# Tuning a minibinder against a PEP-CTERM protein

The binder covers a patch of strands and loops on a PEP-CTERM protein-sorting domain-containing protein from Betaproteobacteria. This surface mixes aromatic rings with aspartates and glycine-rich loops whose backbone is open to hydrogen bonding.

Target sequence: MKKIGSSIAGLALAATAAFAAPVQANLVTNGGFETGDFSGWAQTGESDFNGVQCAGPGASVYAGNCSAYFGPFSSQGGIAQTIGVGSIGKMWSLSFAFMPDGGMPSSFTVSFGGKTLLSITDPVASDYMVYQFSGFTTAENMTLSFDFFDPVGFLSLDEVSVTAVPEPATTALMGAALAGLLVMRRRKAS

Starting minibinder, 65 residues: QLKRLKIDYEGNTDAELENVFNFSEGIVDFQYRVYAADPDNPKKLDKLIKVMEKYLAVRDELLRR

Predicted starting complex, target first:
């Protein structure tokens, strides 16, 4: 039986493990666009100037091998996906990376469950920026939508993720309580 | 088959359009490689043509300025 060196070292490892949230699966299908296309997404509005690009000379990818680009020319266009988020009143977390090329006019709108989360008009050129939102579910299925307009150039999207937010306070309290009991038992073993 | 797009660049600076050009070039390069690997696919050719039309439009505007 291997002796754990010090009680403090063992408790630190247990506390760290207790604070590790369960693996949260990304509820978005093909959120990183790694299929090389829009599989899993419905294309909405004008789609002729939209697509997925993958790594190579000049590619603008935030993570993985591929990213999406959008340049709807005559009217808005984008992508949408209906997300199974479970029951009503559950916590969710959304993140994505967005990179505008700086052309004007342009617009970017993000909606989830029928609520607009982000609306940007004429964003200045930047590298990828990560956006994060959270909220509570209003249905078992909620539609995530990204809508674009950019007749001059292209807007880029990558790493779309929706997860159920765990309840880390309860898990952490249970972990801390167990660790505290183990320390007290070792000290009282007189 | 390539169309000459009419795009209004009046509100854009030269620096903005140079950035647009560089982004568009990367997309064109990728879509060309996709097309070249499967040259009999009309959907891949159409995809290349569309991004090329925007790329050439911004290139022509930069050359005009």
């Amino acid at each position: 039986m291997k002796k754990i060196g010090s009680s403090i070292a063992g408790l630190a490892l247990a506390a760290t493990a207790a604070f590790a949230a369960p693996v949260q699966a990304n509820l978005v299908t093909n959120g990183g666009f790694e299929t090389g296309d829009f599989s899993g997404w419905a294309q909405t509005g004008e789609s002729d100037f939209n697509g997925v690009q993958c790594a190579g000379p000049g590619a603008s990818v935030y993570a993985g091998n591929c990213s999406a680009y959008f340049g709807p020319f005559s009217s808005q266009g984008g992508i949408a996906q209906t997300i199974g988020v479970g029951s009503i009143g559950k916590m969710w977390s959304l993140s994505f990376a967005f990179m505008p090329d700086g052309g004007m006019p342009s617009s970017f709108t993000v909606s989830f469950g029928g609520k607009t989360l982000l609306s940007i008009t004429d964003p200045v050129a930047s590298d990828y920026m990560v956006y994060q939102f959270s909220g509570f579910t209003t249905a078992e299925n909620m539609t995530l939508s990204f809508d674009f307009f950019d007749p001059v150039g292209f807007l880029s999207l990558d790493e779309v993720s929706v997860t159920a937010v765990p309840e880390p306070a309860t898990t952490a309290l249970m972990g801390a309580a167990l660790a505290g009991l183990l320390v007290m038992r070792r000290r009282k073993a007189s | 088959q390539l169309k000459r797009l009419k795009i209004d660049y009046e509100g854009n600076t030269d620096a903005e359009l140079e950035n647009v050009f560089n982004f568009s070039e990367g997309i064109v390069d990728f879509q060309y490689r996709v097309y070249a690997a499967d040259p009999d696919n009309p959907k891949k050719l159409d995809k290349l043509i569309k991004v090329m039309e925007k790329y050439l439009a911004v290139r022509d505007e930069l050359l005009r300025r």

The binder meets the target with an N-terminal loop and two helices. Every structure and binding effect here is computed, not measured. Each candidate is built on and compared with the baseline, the best design so far.

## 1. V20Q and V51A

With V20Q in helix 1 and V51A in helix 2, predicted binding is weaker. The binder's Val20 rests against target Asp101 and Val152, whereas glutamine keeps only Asp101. Alanine at position 51 is too short to reach target Tyr69 and Phe154 as valine does. Lost nonpolar packing is a likely cause, and the starting design remains the baseline.

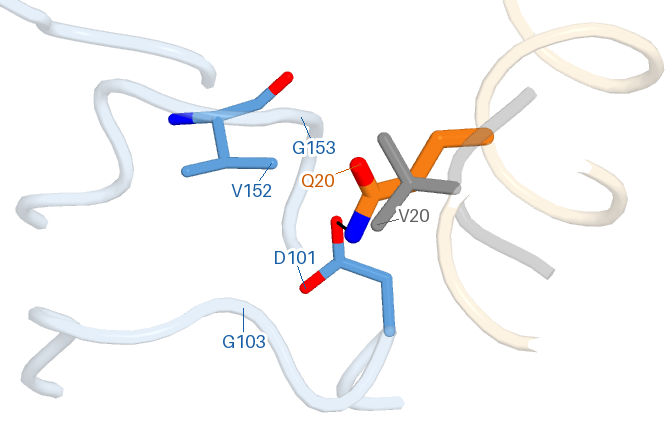
V20Q beside target Asp101 and Val152, with the old side chain gray, the new one orange and target residues blue. Each close-up shows one of several predicted models, with close polar atoms joined by dashes; the discussion ignores those that don't recur across predictions.

## 2. I7F and I27K

Pairing I7F in the loop with I27K in helix 1 greatly reduces predicted binding. In the baseline, binder Ile7 lies against target Phe73 and Val152, and binder Ile27 against target Tyr69 and Phe154. The candidate has no reliable placement, so its contacts are unknown. Burying a lysine charge could be costly, as could crowding the loop with a ring.

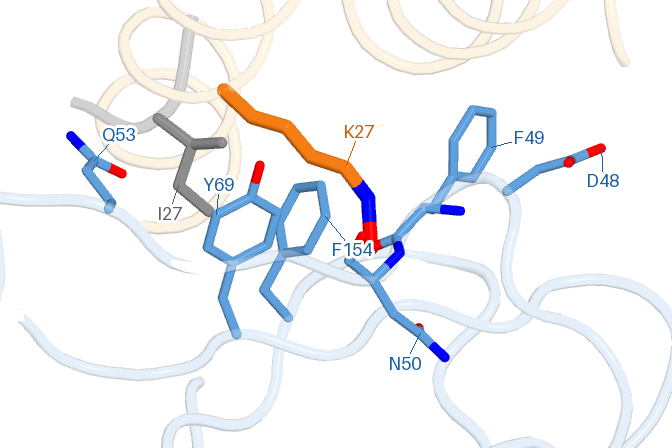
I27K near target Gln53, Tyr69 and Phe154.

## 3. N12S and K54R

N12S in the loop and K54R in helix 2 make predicted binding much weaker. Serine loses the hydrogen bond from binder Asn12 to the backbone of target Met104. Arginine keeps the lysine's bonds to the target backbone at Gly71, Asp150 and Gly153 and adds Pro151, but binder Val20 and Val51 lose target Val152 and Phe154, respectively. The broader arginine head may disturb nearby packing, though its effect cannot be separated from the serine's.

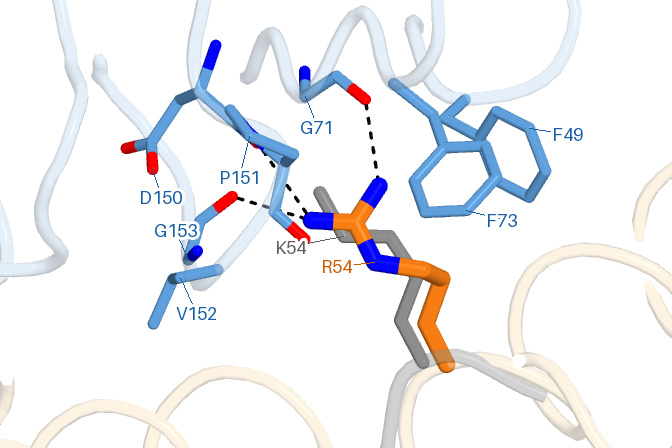
K54R among target Phe49, Gly71, Asp150, Pro151 and Gly153.

## 4. S24V and V51Y

When S24V in helix 1 accompanies V51Y, predicted binding drops sharply. Valine touches target Phe154 just as serine does. The binder's Tyr51 adds packing with target Phe49 and hydrogen bonds to target Asn50 and Tyr69. Meanwhile, binder Asn19 and Lys47 lose their bonds to the target backbone at Asp101 and Asn50. The added bulk may win local contacts at the expense of the wider fit.

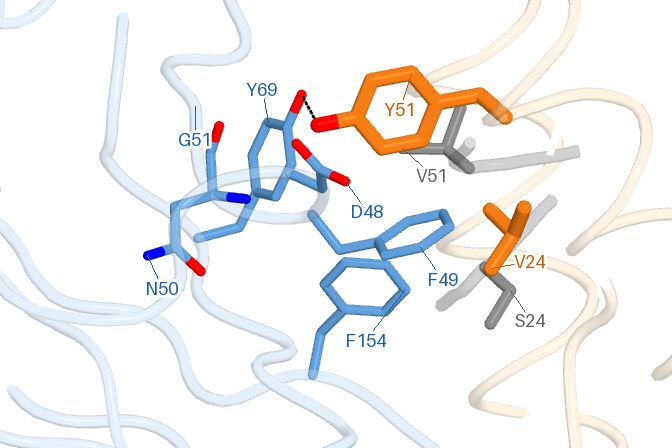
V51Y and S24V with target Phe49, Asn50, Tyr69 and Phe154.

## 5. N12A and Q31W

The candidate carrying N12A and, in helix 1, Q31W has much weaker predicted binding. Tryptophan preserves the glutamine's hydrogen bond to target Tyr69, but alanine has no polar side chain and lets go of target Met104. Together with candidate 3, this suggests that the binder's Asn12 amide matters, although neither candidate changes it alone.

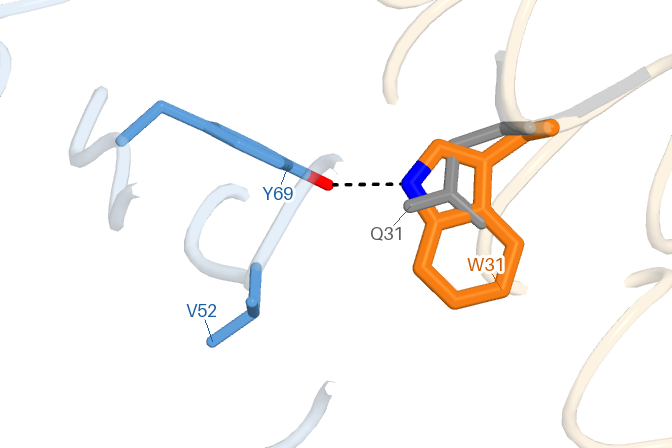
Q31W next to target Val52 and Tyr69.

## 6. F23M and K54I

After F23M in helix 1 and K54I, predicted binding is greatly reduced, and no dependable bound arrangement emerges. The binder's Phe23 ordinarily covers target Met99 and Asp101, while its Lys54 donates hydrogen bonds to the target's loop backbone. Isoleucine cannot supply those bonds and methionine lacks the flat ring, so either loss could contribute.

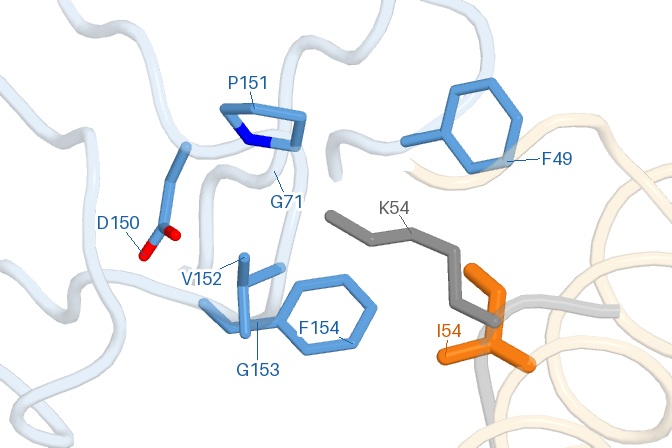
K54I overlaid on the baseline pose, near target Gly71, Asp150 and Gly153.

## 7. L5F and Y9R

The loop changes L5F and Y9R leave predicted binding far weaker. In the baseline, binder Leu5 touches target Phe49 and binder Tyr9 touches target Val152. Charged arginine seems a poor partner for valine, and phenylalanine may not fit the leucine's space, but the candidate's position is too uncertain to check either idea.

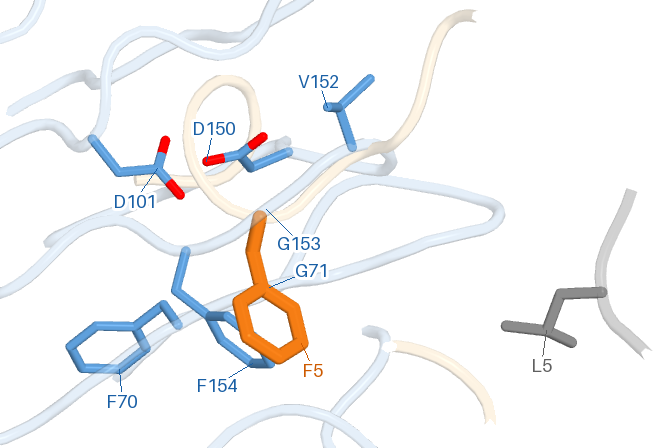
L5F superimposed on the baseline pose, with target Phe70, Val152 and Phe154.

## 8. G26Y and I27S

Making G26Y and I27S side by side in helix 1 weakens predicted binding substantially. Tyrosine packs against target Gln53 and Gly58, which glycine only grazes. Serine retains target Phe154 but loses Tyr69, and the binder sits differently. A small polar residue probably covers those rings poorly compared with isoleucine.

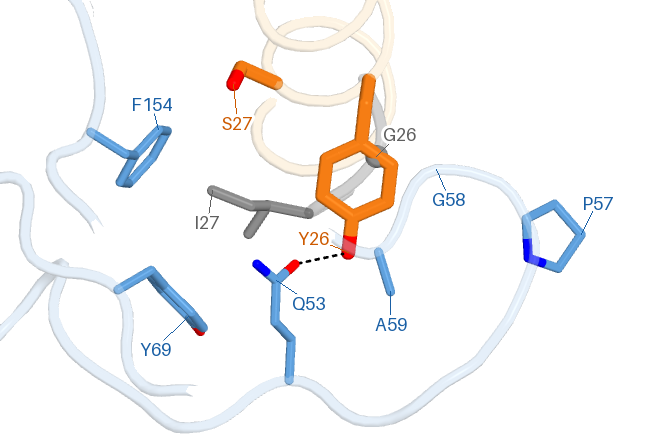
G26Y and I27S by target Gln53, Gly58, Tyr69 and Phe154.

## 9. I27W and F30V

With I27W and F30V, both in helix 1, predicted binding is much reduced. Tryptophan keeps target Phe154 but trades Tyr69 for Asp101, and valine gives up the packing of binder Phe30 against target Gln53 and Cys54. Hydrogen bonds from binder Asn19 and Gln31 also disappear. Moving bulk along the helix appears to spoil its fit.

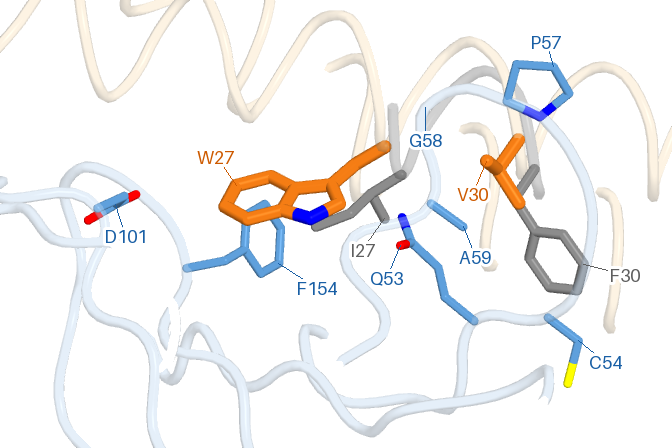
I27W and F30V with target Gln53, Cys54, Asp101 and Phe154.

## 10. L17I and F30I

L17I and F30I in helix 1 give far weaker predicted binding. Binder position 17 contributes little contact before or after. The binder adopts another pose, with its Ile30 against target Val152 instead of Gln53 and Cys54. As in candidate 9, a smaller branched residue may be unable to replace the ring.

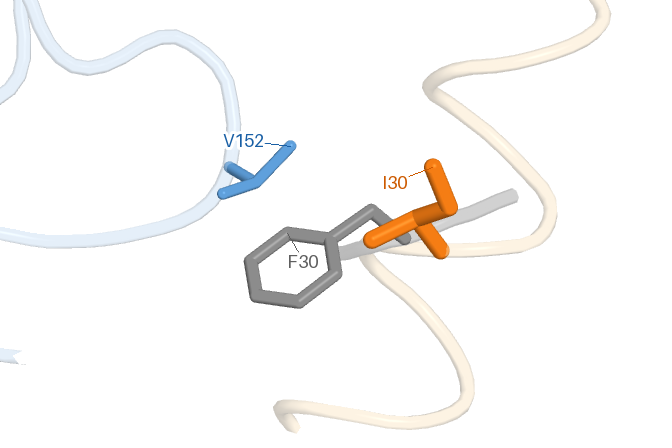
F30I near target Val152, with the baseline binder overlaid on the candidate's pose.

## 11. I7S and V51E

Combining I7S with V51E reduces predicted binding severely and leaves the pose unresolved. Serine removes most of the hydrocarbon that meets target Phe73 and Val152. Glutamate would put a negative charge against target Tyr69 and Phe154 on an already acidic surface. Both are plausible penalties.

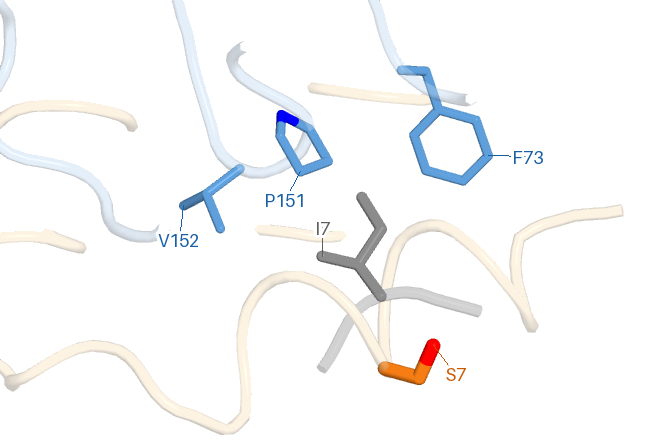
I7S placed on the baseline pose, beside target Phe73, Pro151 and Val152.

## 12. V20Q and Q31E

For V20Q with Q31E, predicted binding is reduced. This time binder Gln20 keeps target Asp101 and Val152 and adds Gly103, while binder Glu31 still hydrogen bonds to target Tyr69. The contacts do not explain the decline; the cost of stripping water from polar groups is one possibility.

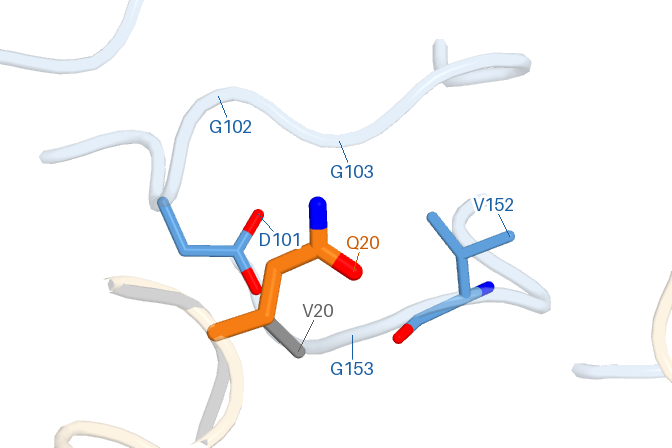
V20Q alongside target Asp101, Gly103 and Val152.

## 13. E16A and D46H

With E16A in helix 1 and D46H in helix 2, predicted binding is stronger. Binder Asp46 has no lasting contact, but histidine hydrogen bonds to target Asp48. Binder position 16 only skims the target's Asp101 loop in either form. The binder's Leu5, Ile7 and Lys47 also gain contacts with target Phe73, Pro151 and Ser47, respectively.

Each change removes a negative charge near a target aspartate, so reduced repulsion may help along with the new bond. Both are carried forward as the new baseline.

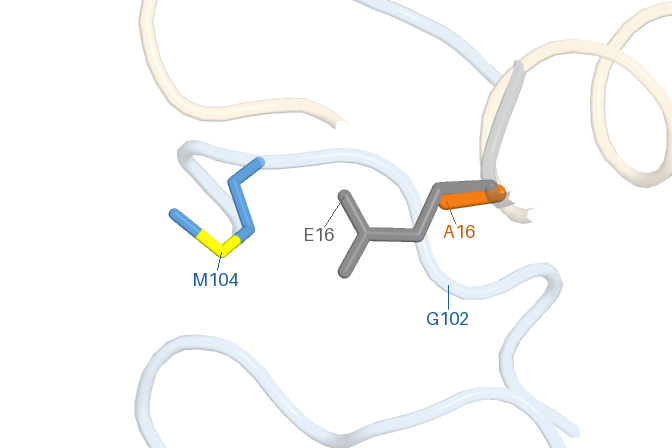
E16A near target Gly102 and Met104.

## 14. I27L and Q31H

Adding I27L and Q31H improves predicted binding. Leucine keeps target Tyr69 and Phe154 and also reaches Gln53. Histidine retains the hydrogen bond to target Tyr69 and packs against it as well. Binder Phe23 gains that tyrosine too, and binder Lys54 bonds to the backbone of target Pro151, although binder Ser24 and Val51 ease away from target Phe154.

Unlike earlier replacements here, these roughly preserve size, polarity and charge, which may let them refine the fit. The pair joins the baseline.

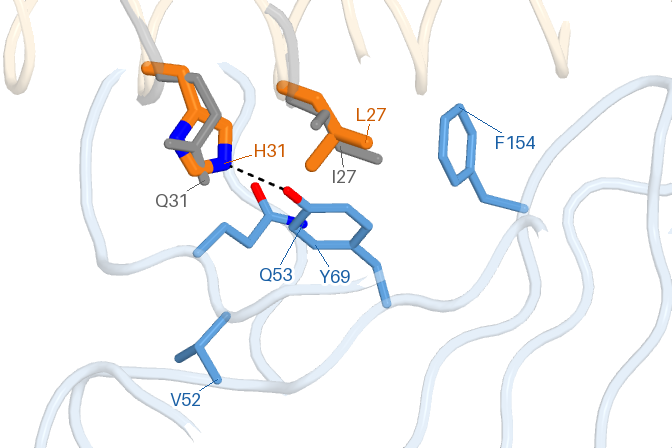
I27L and Q31H with target Gln53, Tyr69 and Phe154.

## 15. I7V and Y9F

I7V and Y9F leave predicted binding essentially unchanged. Valine keeps target Phe73 and Val152, though both it and binder Lys54 give up an interaction with target Pro151. Phenylalanine still meets target Val152, suggesting that the tyrosine hydroxyl is dispensable. Neither change is kept.

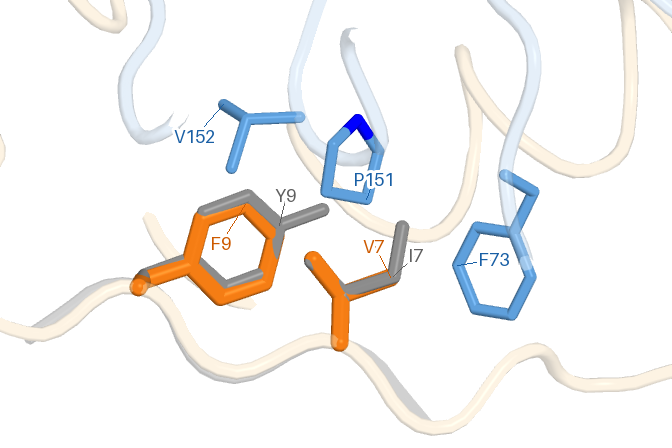
I7V and Y9F beside target Phe73, Pro151 and Val152.

## 16. S24Y and D29R

Introducing S24Y and D29R into helix 1 makes predicted binding much weaker, with no trustworthy pose. In the baseline, binder Ser24 and Asp29 only brush target Phe154 and Pro57, respectively. Candidate 4 also enlarges position 24, so space there may be limited, but the arginine could be responsible too.

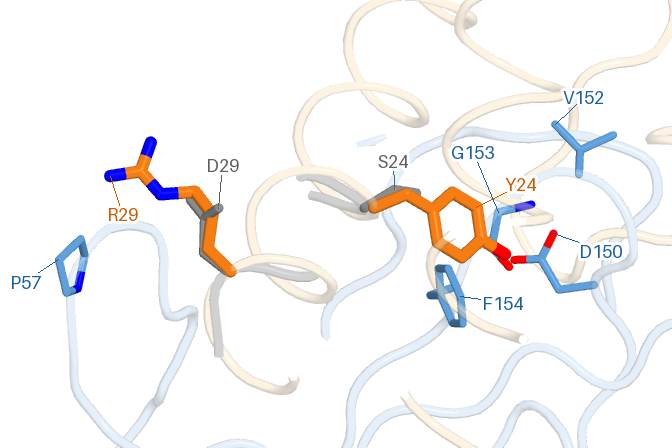
S24Y and D29R overlaid on the baseline pose, with target Pro57 and Phe154.

## 17. K6D and H31R

With K6D in the loop and H31R, predicted binding falls steeply, and the binder cannot be placed with confidence. Binder Lys6 makes only glancing contact with target Phe73, but reversing its charge may repel the acidic surface. Long, flexible arginine may also fail to reproduce the histidine's compact fit against target Tyr69. The baseline stands.

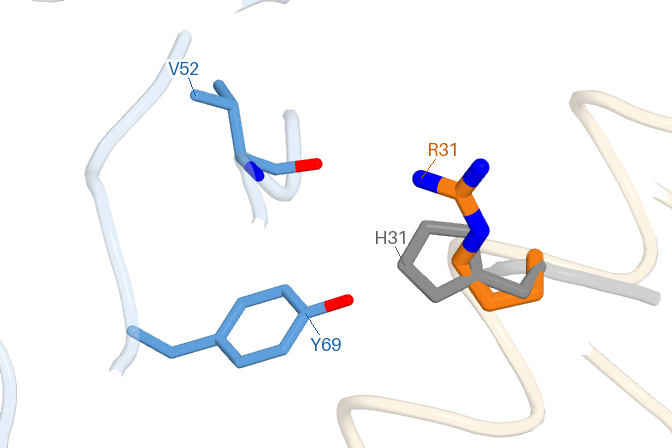
H31R superimposed on the baseline pose, near target Val52 and Tyr69.

## What the target wants from a binder

The best design is candidate 14, carrying E16A, I27L, Q31H and D46H. Its predicted binding is much stronger than the starting design's, and its interface is modelled with confidence.

Final sequence: QLKRLKIDYEGNTDAALENVFNFSEGLVDFHYRVYAADPDNPKKLHKLIKVMEKYLAVRDELLRR

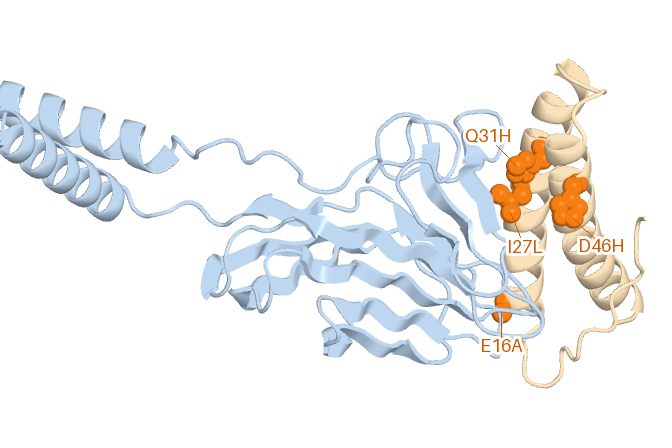
The final complex, with the target pale blue, the binder pale orange and side chains that differ from the start as orange spheres.

Because the changes come in pairs, preferences at single positions are inferences. The predictions favor a closely fitted hydrophobic face. Binder Leu5, Ile7, Tyr9 and Val20 cover target Phe49, Phe73 and Val152, with valine at 7 and phenylalanine at 9 tolerated. Around target Tyr69 and Phe154, they favor a ring at binder position 23, leucine at 27 and valine at 51, with binder Phe30 covering target Gln53 and Cys54.

Among the binder's polar residues, they favor Asn12 and Lys54 for bonding to the target backbone, His31 for target Tyr69, and His46 with Ala16 in place of acidic residues near the target's aspartates. They disfavor charge at binder positions 27, 31 and 51, glutamine at 20, extra bulk at 24, and large size changes at 27, 30 and 51, even where these create new contacts.